# Reshaping a minibinder against an Aureimonas DUF5666 protein

The starting design is a 76-residue minibinder that rests its strands and loops against a DUF5666 domain-containing protein from Aureimonas.

Target sequence: MRLSRSMSLVVGSLLLATSWAQAQDGQPARVRGTIAAVEGQTLSVTSREGPVVKIQMAPNVGLRGIKTAAASDIKPGDYVGVASAPASGSQPAGALEVLIFPAAMKGANEGSFPWDLQPNSTMTNATVSNAVENVSGRQLTLTYPTGSKTVSLPANIPVVTFADASAADLKPGAPVFVPATKAPDGTLSTAFVVVGNQGVVPPM

Starting binder: MLSDEELIELALELQRRFPPRRARVDARLRVRASDPEIGVAVLGEDDDGNIVFQFWDGDVRTATPEEAEEVLRELR

Predicted starting complex, target first:
Amino acid sequence: MRLSRSMSLVVGSLLLATSWAQAQDGQPARVRGTIAAVEGQTLSVTSREGPVVKIQMAPNVGLRGIKTAAASDIKPGDYVGVASAPASGSQPAGALEVLIFPAAMKGANEGSFPWDLQPNSTMTNATVSNAVENVSGRQLTLTYPTGSKTVSLPANIPVVTFADASAADLKPGAPVFVPATKAPDGTLSTAFVVVGNQGVVPPM
Amino acid sequence: MLSDEELIELALELQRRFPPRRARVDARLRVRASDPEIGVAVLGEDDDGNIVFQFWDGDVRTATPEEAEEVLRELR
Repeated sequence: MRLSRSMSLVVGSLLLATSWAQAQDGQPARVRGTIAAVEGQTLSVTSREGPVVKIQMAPNVGLRGIKTAAASDIKPGDYVGVASAPASGSQPAGALEVLIFPAAMKGANEGSFPWDLQPNSTMTNATVSNAVENVSGRQLTLTYPTGSKTVSLPANIPVVTFADASAADLKPGAPVFVPATKAPDGTLSTAFVVVGNQGVVPPM
Repeated sequence: MLSDEELIELALELQRRFPPRRARVDARLRVRASDPEIGVAVLGEDDDGNIVFQFWDGDVRTATPEEAEEVLRELR
């Protein structure tokens, strides 16, 4: 075995290399709005707050549409994503929207974590373990590996599921949800776009 | 070299097996493999060799090379 001149450099590099481990934290920069323009891989979105933002789409960006579903379509065993407002007093957390996931997505990103649909909102991706109707309306029990949560379903909240989409759906005027990430220089990029190609504004 | 399907399967098993861990995100996003039906994309490796993958909702996770090796052995 030849222990050449690189042995000292390898040890030194490993010690110095440990300082590199604090690269930036990946921060979600979710954009909700309406497509203003599409120019190559650059998506311009008029955000719901007003400003136009530019987002760089990956060359093989994943496209999904969104379509209306009914609250009655939610059954025990379904995998759902529920954005909710905090519980208040004796009232359980109120759902802001429900996405019924296709069966293929069951278990993907399961859990309950902070969300940005509105202040103090929570996203819960979980299996419905119980669905009951009571005098206050419909309630769901959501079960995930680290816990469970009961949410109420107020009338008139959006209930949706995914639909197919293609590049032709990315056109001015289309509503979108873009799960972008923000680089240190402020550049927004995304691997996915959810487009409202069936008359539905993505509610998530 | 893993196929796109193998990369997606790896990412799904990693997210099921190990606690979530924040990712470092490269300013130039590169997608090695994606599955829009499942809503997951493998973005490659960070500077430490960790596997970086993202879900449709924008959540970005990493897994260590050791975690990836463990899952790969069990998938094969």

Binder Trp56 sits among the target's hydrophobic Leu99, Phe101, Met105, Phe162, Phe177, Phe192, Val194 and Met204. Binder Gln15, Asp57, Asp59 and Arg61 form hydrogen bonds with target Asn109, while binder Pro36 and Glu37 meet target Arg64.

All structures here come from models, and every effect on binding is predicted from them, not measured. Each step swaps binder residues in the working design, the best one so far.

## Step 1

What happens on swapping arginine 24 to serine, proline 36 to serine and aspartate 59 to proline? Binder Arg24 rests on target Ala23, while the Pro36 backbone hydrogen-bonds to target Arg64 and Asp59 to target Asn109.

Result: Computed binding goes down sharply, and the model cannot place the binder reliably. Proline lacks a backbone amide hydrogen and may disrupt the fifth strand, though no swap is tested alone.

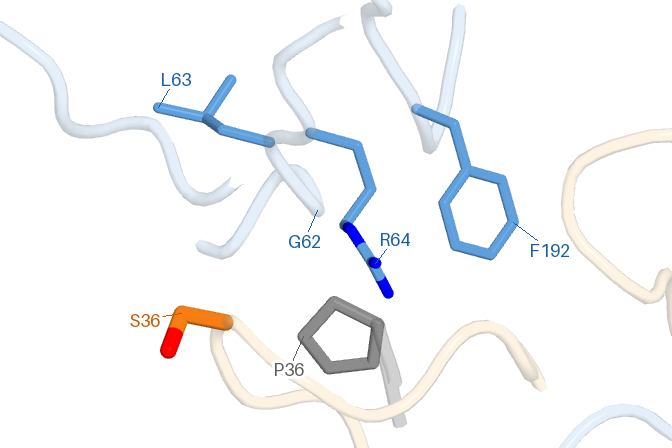
Proline 36 to serine, overlaid on the earlier pose, with the old side chain gray, the new one orange, and target residues including Gly62 and Arg64 blue. Throughout, dashed lines are the polar contacts of just the one model drawn; a bond that most other predictions lack is treated as absent in the text.

## Step 2

What about glutamate 37 to glutamine, aspartate 48 to glutamate and phenylalanine 55 to aspartate? Binder Glu37 forms a salt bridge with target Arg64, Asp48 makes no lasting contact, and Phe55 lies against target Ala108 and Asn109.

Result: Predicted affinity falls steeply. Binder Gln37 loses the salt bridge, and Asp55 hydrogen-bonds to target Asn109 but leaves Ala108. Replacing an aromatic ring with a charge beside the hydrophobic pocket may be costly.

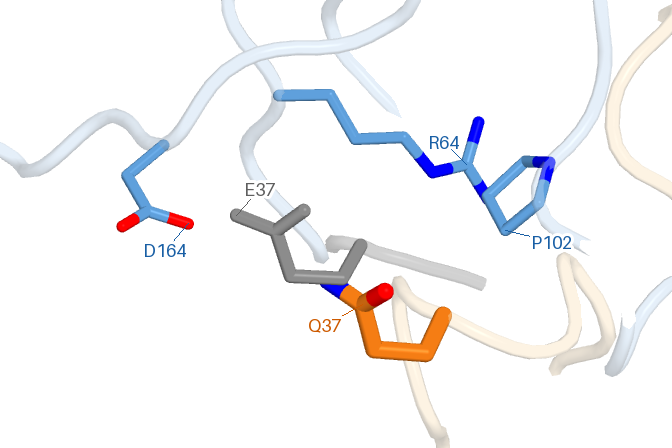
Glutamate 37 to glutamine, with target Arg64, Pro102 and Asp164.

## Step 3

How does the binder fare with arginine 24 to isoleucine, aspartate 57 to valine and aspartate 59 to tyrosine? Arg24 touches target Ala23, both aspartates bond to target Asn109, and Asp57 also contacts target Arg30 and Trp115.

Result: This is expected to be a much weaker binder. The pose shifts, with Ile24 against target Gln24 and Pro184, Val57 against target Phe101 and Trp115, and Tyr59 against target Phe113. The new packing apparently cannot repay the lost hydrogen bonds.

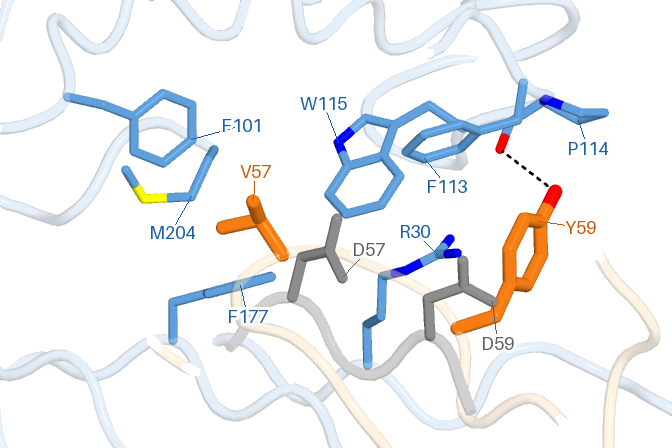
Aspartate 57 to valine and aspartate 59 to tyrosine, with target Phe101, Phe113 and Trp115.

## Step 4

What follows from glutamine 15 to phenylalanine, arginine 24 to tyrosine and glycine 58 to phenylalanine? Gln15, in the first helix, bonds to the target backbone at Gly107 and Asn109. Arg24 meets target Ala23, and Gly58 grazes target Pro28, Arg30, Pro179 and Thr181.

Result: The trio is predicted to diminish binding greatly. Phe15 loses the bond to target Gly107, Tyr24 meets target Gly26, and Phe58 presses on target Trp115 and Pro179. The binder shifts and its Asp57 lets go of target Arg30, perhaps because the added rings crowd the interface.

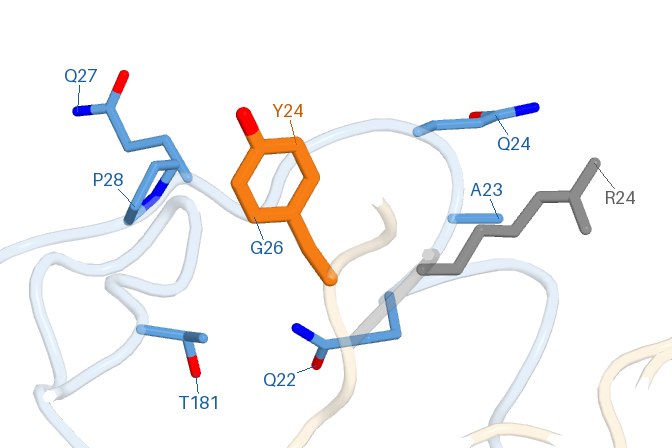
Arginine 24 to tyrosine, with target Ala23, Gln24 and Gly26.

## Step 5

What is the effect of valine 31 to alanine, glycine 39 to alanine and aspartate 59 to serine? Val31 rests on target Ala58 and Asn60, Gly39 brushes target Met105 and Phe192, and Asp59 bonds to target Asn109.

Result: The combination is predicted to be very harmful, and no dependable pose emerges. Lost packing at binder position 31 or crowding at 39 could be responsible.

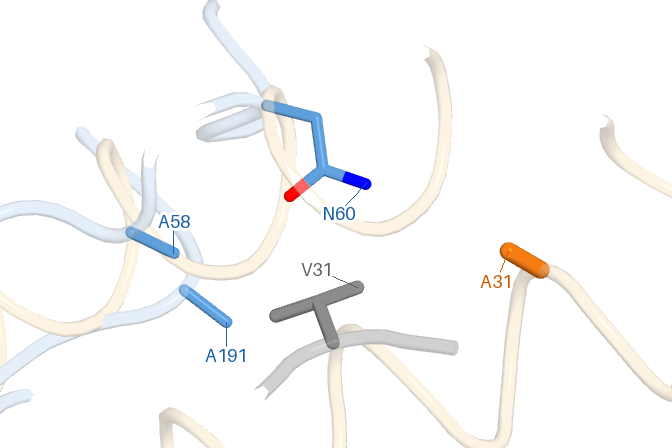
Valine 31 to alanine, overlaid on the earlier pose, with target Ala58, Asn60 and Ala191.

## Step 6

How about valine 25 to isoleucine and serine 34 to valine? Both lie in strands, Val25 just reaching target Gly26 and Thr181, and Ser34 just reaching target Asn60.

Result: Predicted affinity rises, and both swaps enter the working design. In a shifted pose, Ile25 settles against target Gly26 and Thr181, and Val34 against target Asn60 and Phe192. These branched side chains suit strands and probably fill small gaps, though their contributions cannot be separated.

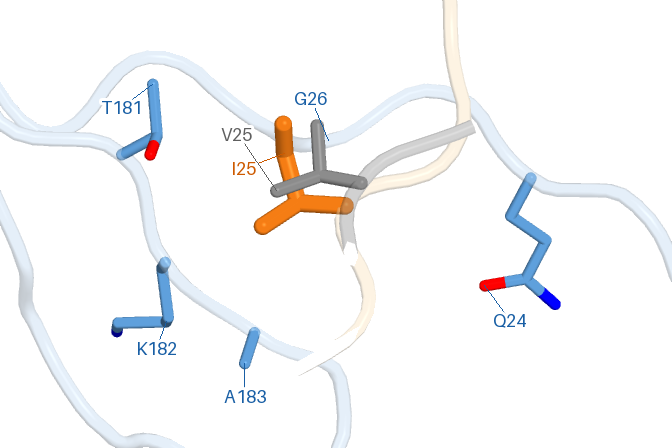
Valine 25 to isoleucine, with target Gly26 and Thr181.

## Step 7

What comes of arginine 22 to lysine and aspartate 57 to isoleucine? Both sit in loops. Arg22 has no stable partner, whereas Asp57 bonds to target Arg30 and Asn109 and leans on target Trp115.

Result: Computed binding goes down. Ile57 reaches target Leu99, Phe101, Trp115 and Met123, with a backbone bond to Asn125, while binder Trp56 moves off target Leu99. The isoleucine gives up both earlier hydrogen bonds and may compete with its neighbor for the pocket.

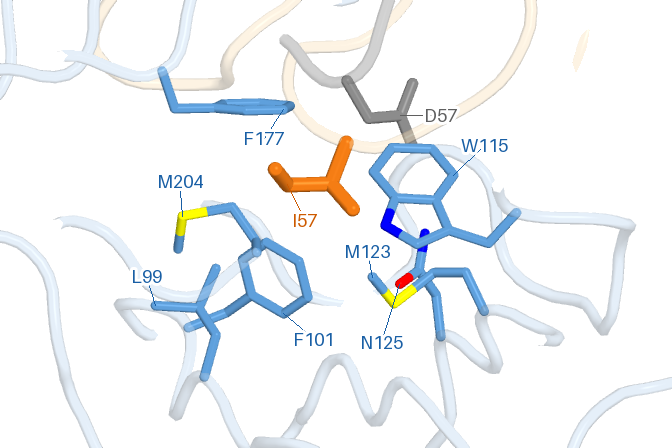
Aspartate 57 to isoleucine, with target Leu99, Phe101, Trp115 and Met123.

## Step 8

What do arginine 32 to alanine, isoleucine 38 to arginine and aspartate 57 to asparagine do together? Arg32 skims target Asn60, and Ile38 skims target Ala104, Met105 and Ala108. Asp57 engages target Arg30, Asn109 and Trp115.

Result: They are predicted to boost binding, and all three are carried forward. Asn57 keeps the aspartate's contacts, Arg38 lies against target Ala104, and Ala32 stays peripheral. As the pose shifts, binder Gln54 gains a bond to the backbone of target Pro179, and binder Arg61 loses its bond to target Asn109. Removing a charge beside the pocket may help, but no swap is isolated.

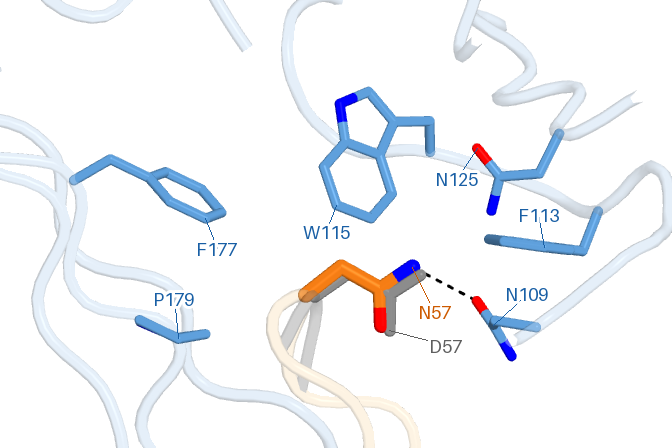
Aspartate 57 to asparagine, with target Asn109 and Trp115.

## Step 9

What happens with proline 36 to alanine, glutamate 37 to leucine and leucine 43 to tyrosine? Pro36 contacts target Gly62 and Arg64, Glu37 now sits near the similarly charged target Asp164, and Leu43, in the third strand, grazes target Ala191.

Result: Predicted affinity falls a long way. Without a trustworthy pose, there are no contacts to explain why.

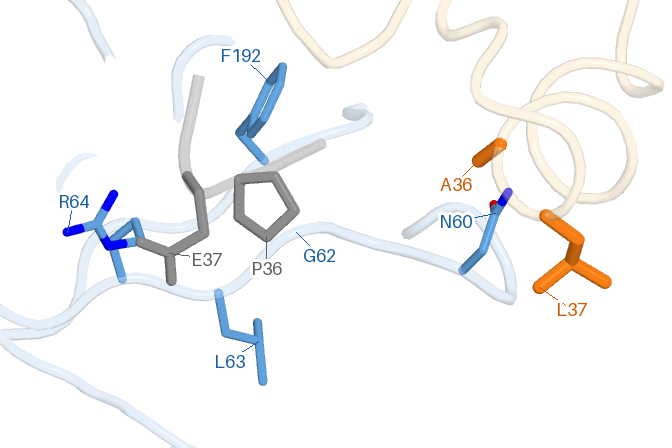
Proline 36 to alanine and glutamate 37 to leucine, overlaid on the earlier pose, with target Gly62 and Arg64.

## Step 10

And what of proline 36 to alanine and glutamate 37 to leucine by themselves? Again, Pro36 starts against target Gly62 and Arg64, and Glu37 near target Asp164.

Result: The pair is predicted to be harmless, but is not kept. Ala36 preserves the proline's contacts, and the Leu37 backbone bonds to target Arg64. This implicates binder Tyr43 in step 9, at least alongside these swaps, possibly because its ring fits poorly.

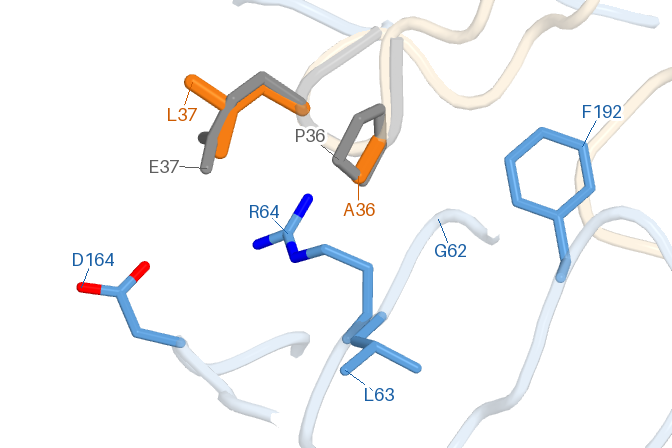
Proline 36 to alanine and glutamate 37 to leucine, old binder overlaid on the new pose, with target Arg64 and Asp164.

## Step 11

How do aspartate 26 to threonine and arginine 61 to tyrosine fare? Asp26 has no lasting contact, and Arg61 only brushes target Asn109.

Result: Computed binding holds about level, so the working design stands. Thr26 grazes the target, and Tyr61 rests on target Asn109 and bonds to it. Binder Gln15 loses its bond to target Gly107, so gains and losses may cancel.

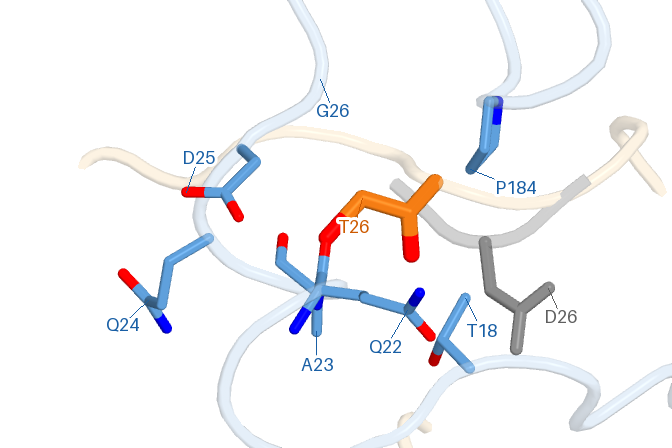
Aspartate 26 to threonine, old binder overlaid on the new pose, with target Gln24, Gly26 and Pro184.

## Step 12

What about aspartate 59 to serine with alanine 68 to valine? Asp59 bonds to target Asn109, while Ala68, in the second helix, has no regular target partner.

Result: Predicted affinity hardly moves, and neither swap is kept. Ser59 maintains the hydrogen bond, suggesting that no charge is needed there. Step 5's drop therefore more likely involves its other swaps, although the working design has changed since.

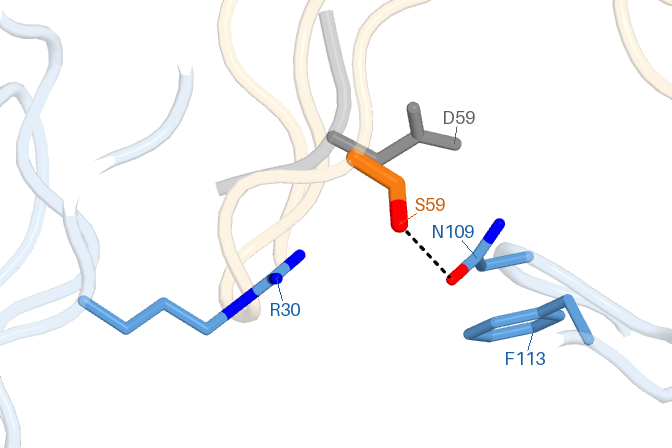
Aspartate 59 to serine, with target Arg30, Asn109 and Phe113.

## Step 13

What follows from alanine 23 to valine and asparagine 57 to threonine? Binder Ala23 now lacks a stable contact, and Asn57 engages target Arg30, Asn109 and Trp115.

Result: The variant is expected to bind about equally well and is set aside. Val23 only skims the target, while Thr57 retains all three partners. Threonine is shaped like the valine of step 3 but carries a hydroxyl, which suggests that polarity matters here.

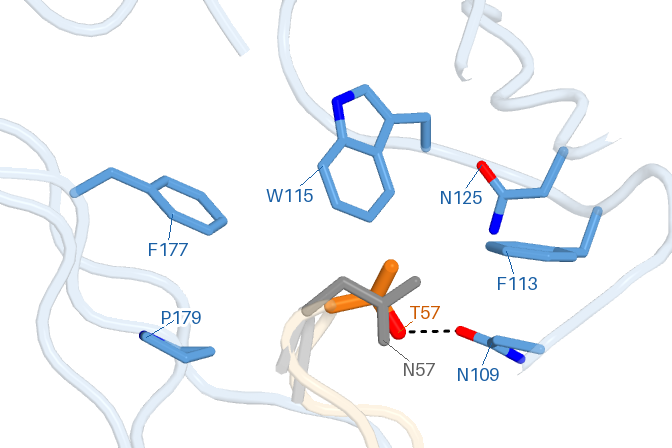
Asparagine 57 to threonine, with target Asn109 and Trp115.

## Step 14

What is the effect of arginine 22 to histidine, alanine 33 to leucine and tryptophan 56 to tyrosine? Arg22 brushes target Gln27, Ala33 brushes target Asn60, and Trp56 fills the hydrophobic pocket.

Result: These swaps are predicted to diminish binding severely, and the binder's placement becomes uncertain. A smaller ring tipped with a hydroxyl may suit the pocket poorly, though the other swaps could contribute.

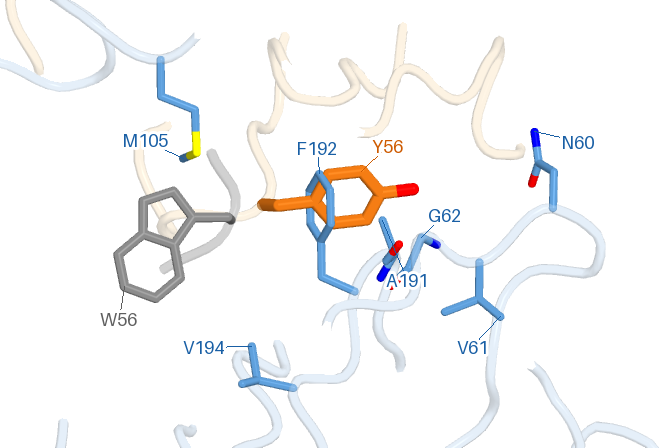
Tryptophan 56 to tyrosine, overlaid on the earlier pose, with target Met105, Phe192 and Val194.

## Step 15

How about isoleucine 25 to asparagine, alanine 33 to threonine and tryptophan 56 to methionine? Ile25 rests on target Thr181, Ala33 grazes target Asn60, and Trp56 occupies the pocket.

Result: Computed binding goes down dramatically, and the binder adopts a different pose. Asn25 and Thr33 make no lasting contact, and Met56 retains only target Phe192. A flexible chain probably cannot replace the broad indole ring, and losing the isoleucine's packing may add to the cost.

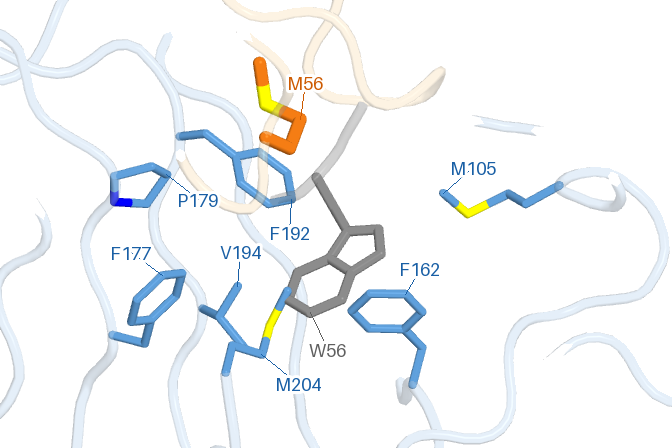
Tryptophan 56 to methionine, with target Met105, Phe162, Phe177 and Phe192.

## Step 16

What comes of glutamine 15 to leucine, proline 36 to threonine and tryptophan 56 to phenylalanine? Gln15 bonds to the backbone of target Gly107 and Asn109, Pro36 meets target Gly62 and Arg64, and Trp56 sits in the pocket.

Result: The variant is expected to be a far weaker binder, with no reliable pose. Leucine cannot make glutamine's side-chain hydrogen bonds, and phenylalanine may underfill the pocket, so either could contribute.

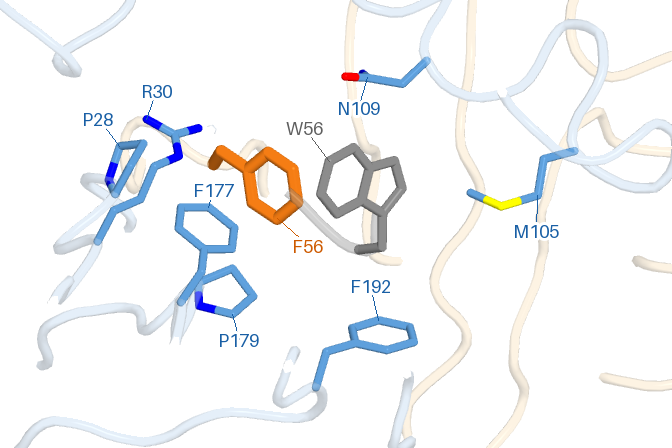
Tryptophan 56 to phenylalanine, overlaid on the earlier pose, with target Met105, Phe177 and Phe192.

## The resulting design and what the target wants

The best design is that of step 8, expected to be a much stronger binder than the start. It carries valine 25 to isoleucine, arginine 32 to alanine, serine 34 to valine, isoleucine 38 to arginine and aspartate 57 to asparagine.

Final binder: MLSDEELIELALELQRRFPPRRARIDARLRVAAVDPERGVAVLGEDDDGNIVFQFWNGDVRTATPEEAEEVLRELR

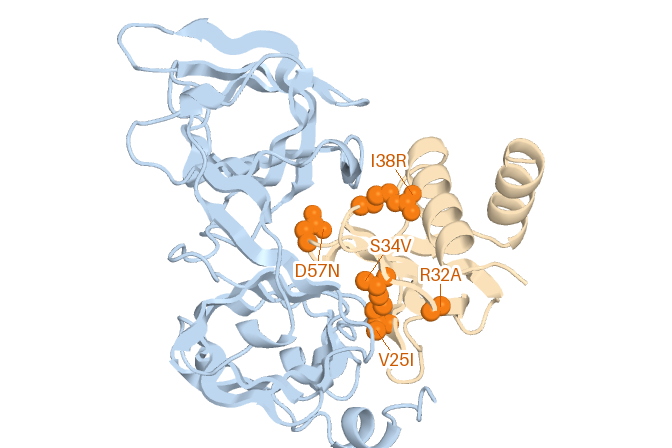
The whole final complex, with the target pale blue, the binder pale orange and side chains that differ from the start as orange spheres.

The predictions favor tryptophan at binder position 56, filling the target's hydrophobic pocket, although its replacements are only tested alongside other swaps. Around it they favor hydrogen bonds to the target's Asn109 loop, from glutamine at binder position 15, asparagine or threonine at 57, and aspartate or serine at 59. Binder Phe55 covers that same loop, and the branched Ile25, Val31 and Val34 supply packing near target Thr181, Asn60 and Phe192. Binder positions 36 and 37 appear more forgiving, accepting alanine and leucine while their backbone holds target Arg64.

The modelled results, mostly from combined swaps, argue against a smaller residue at binder position 56, a purely hydrophobic one at 57, aspartate at 55, proline at 59 and bulky rings at 43 or 58. They favor modest gains in packing that leave the pocket filled and the main hydrogen bonds beside it intact.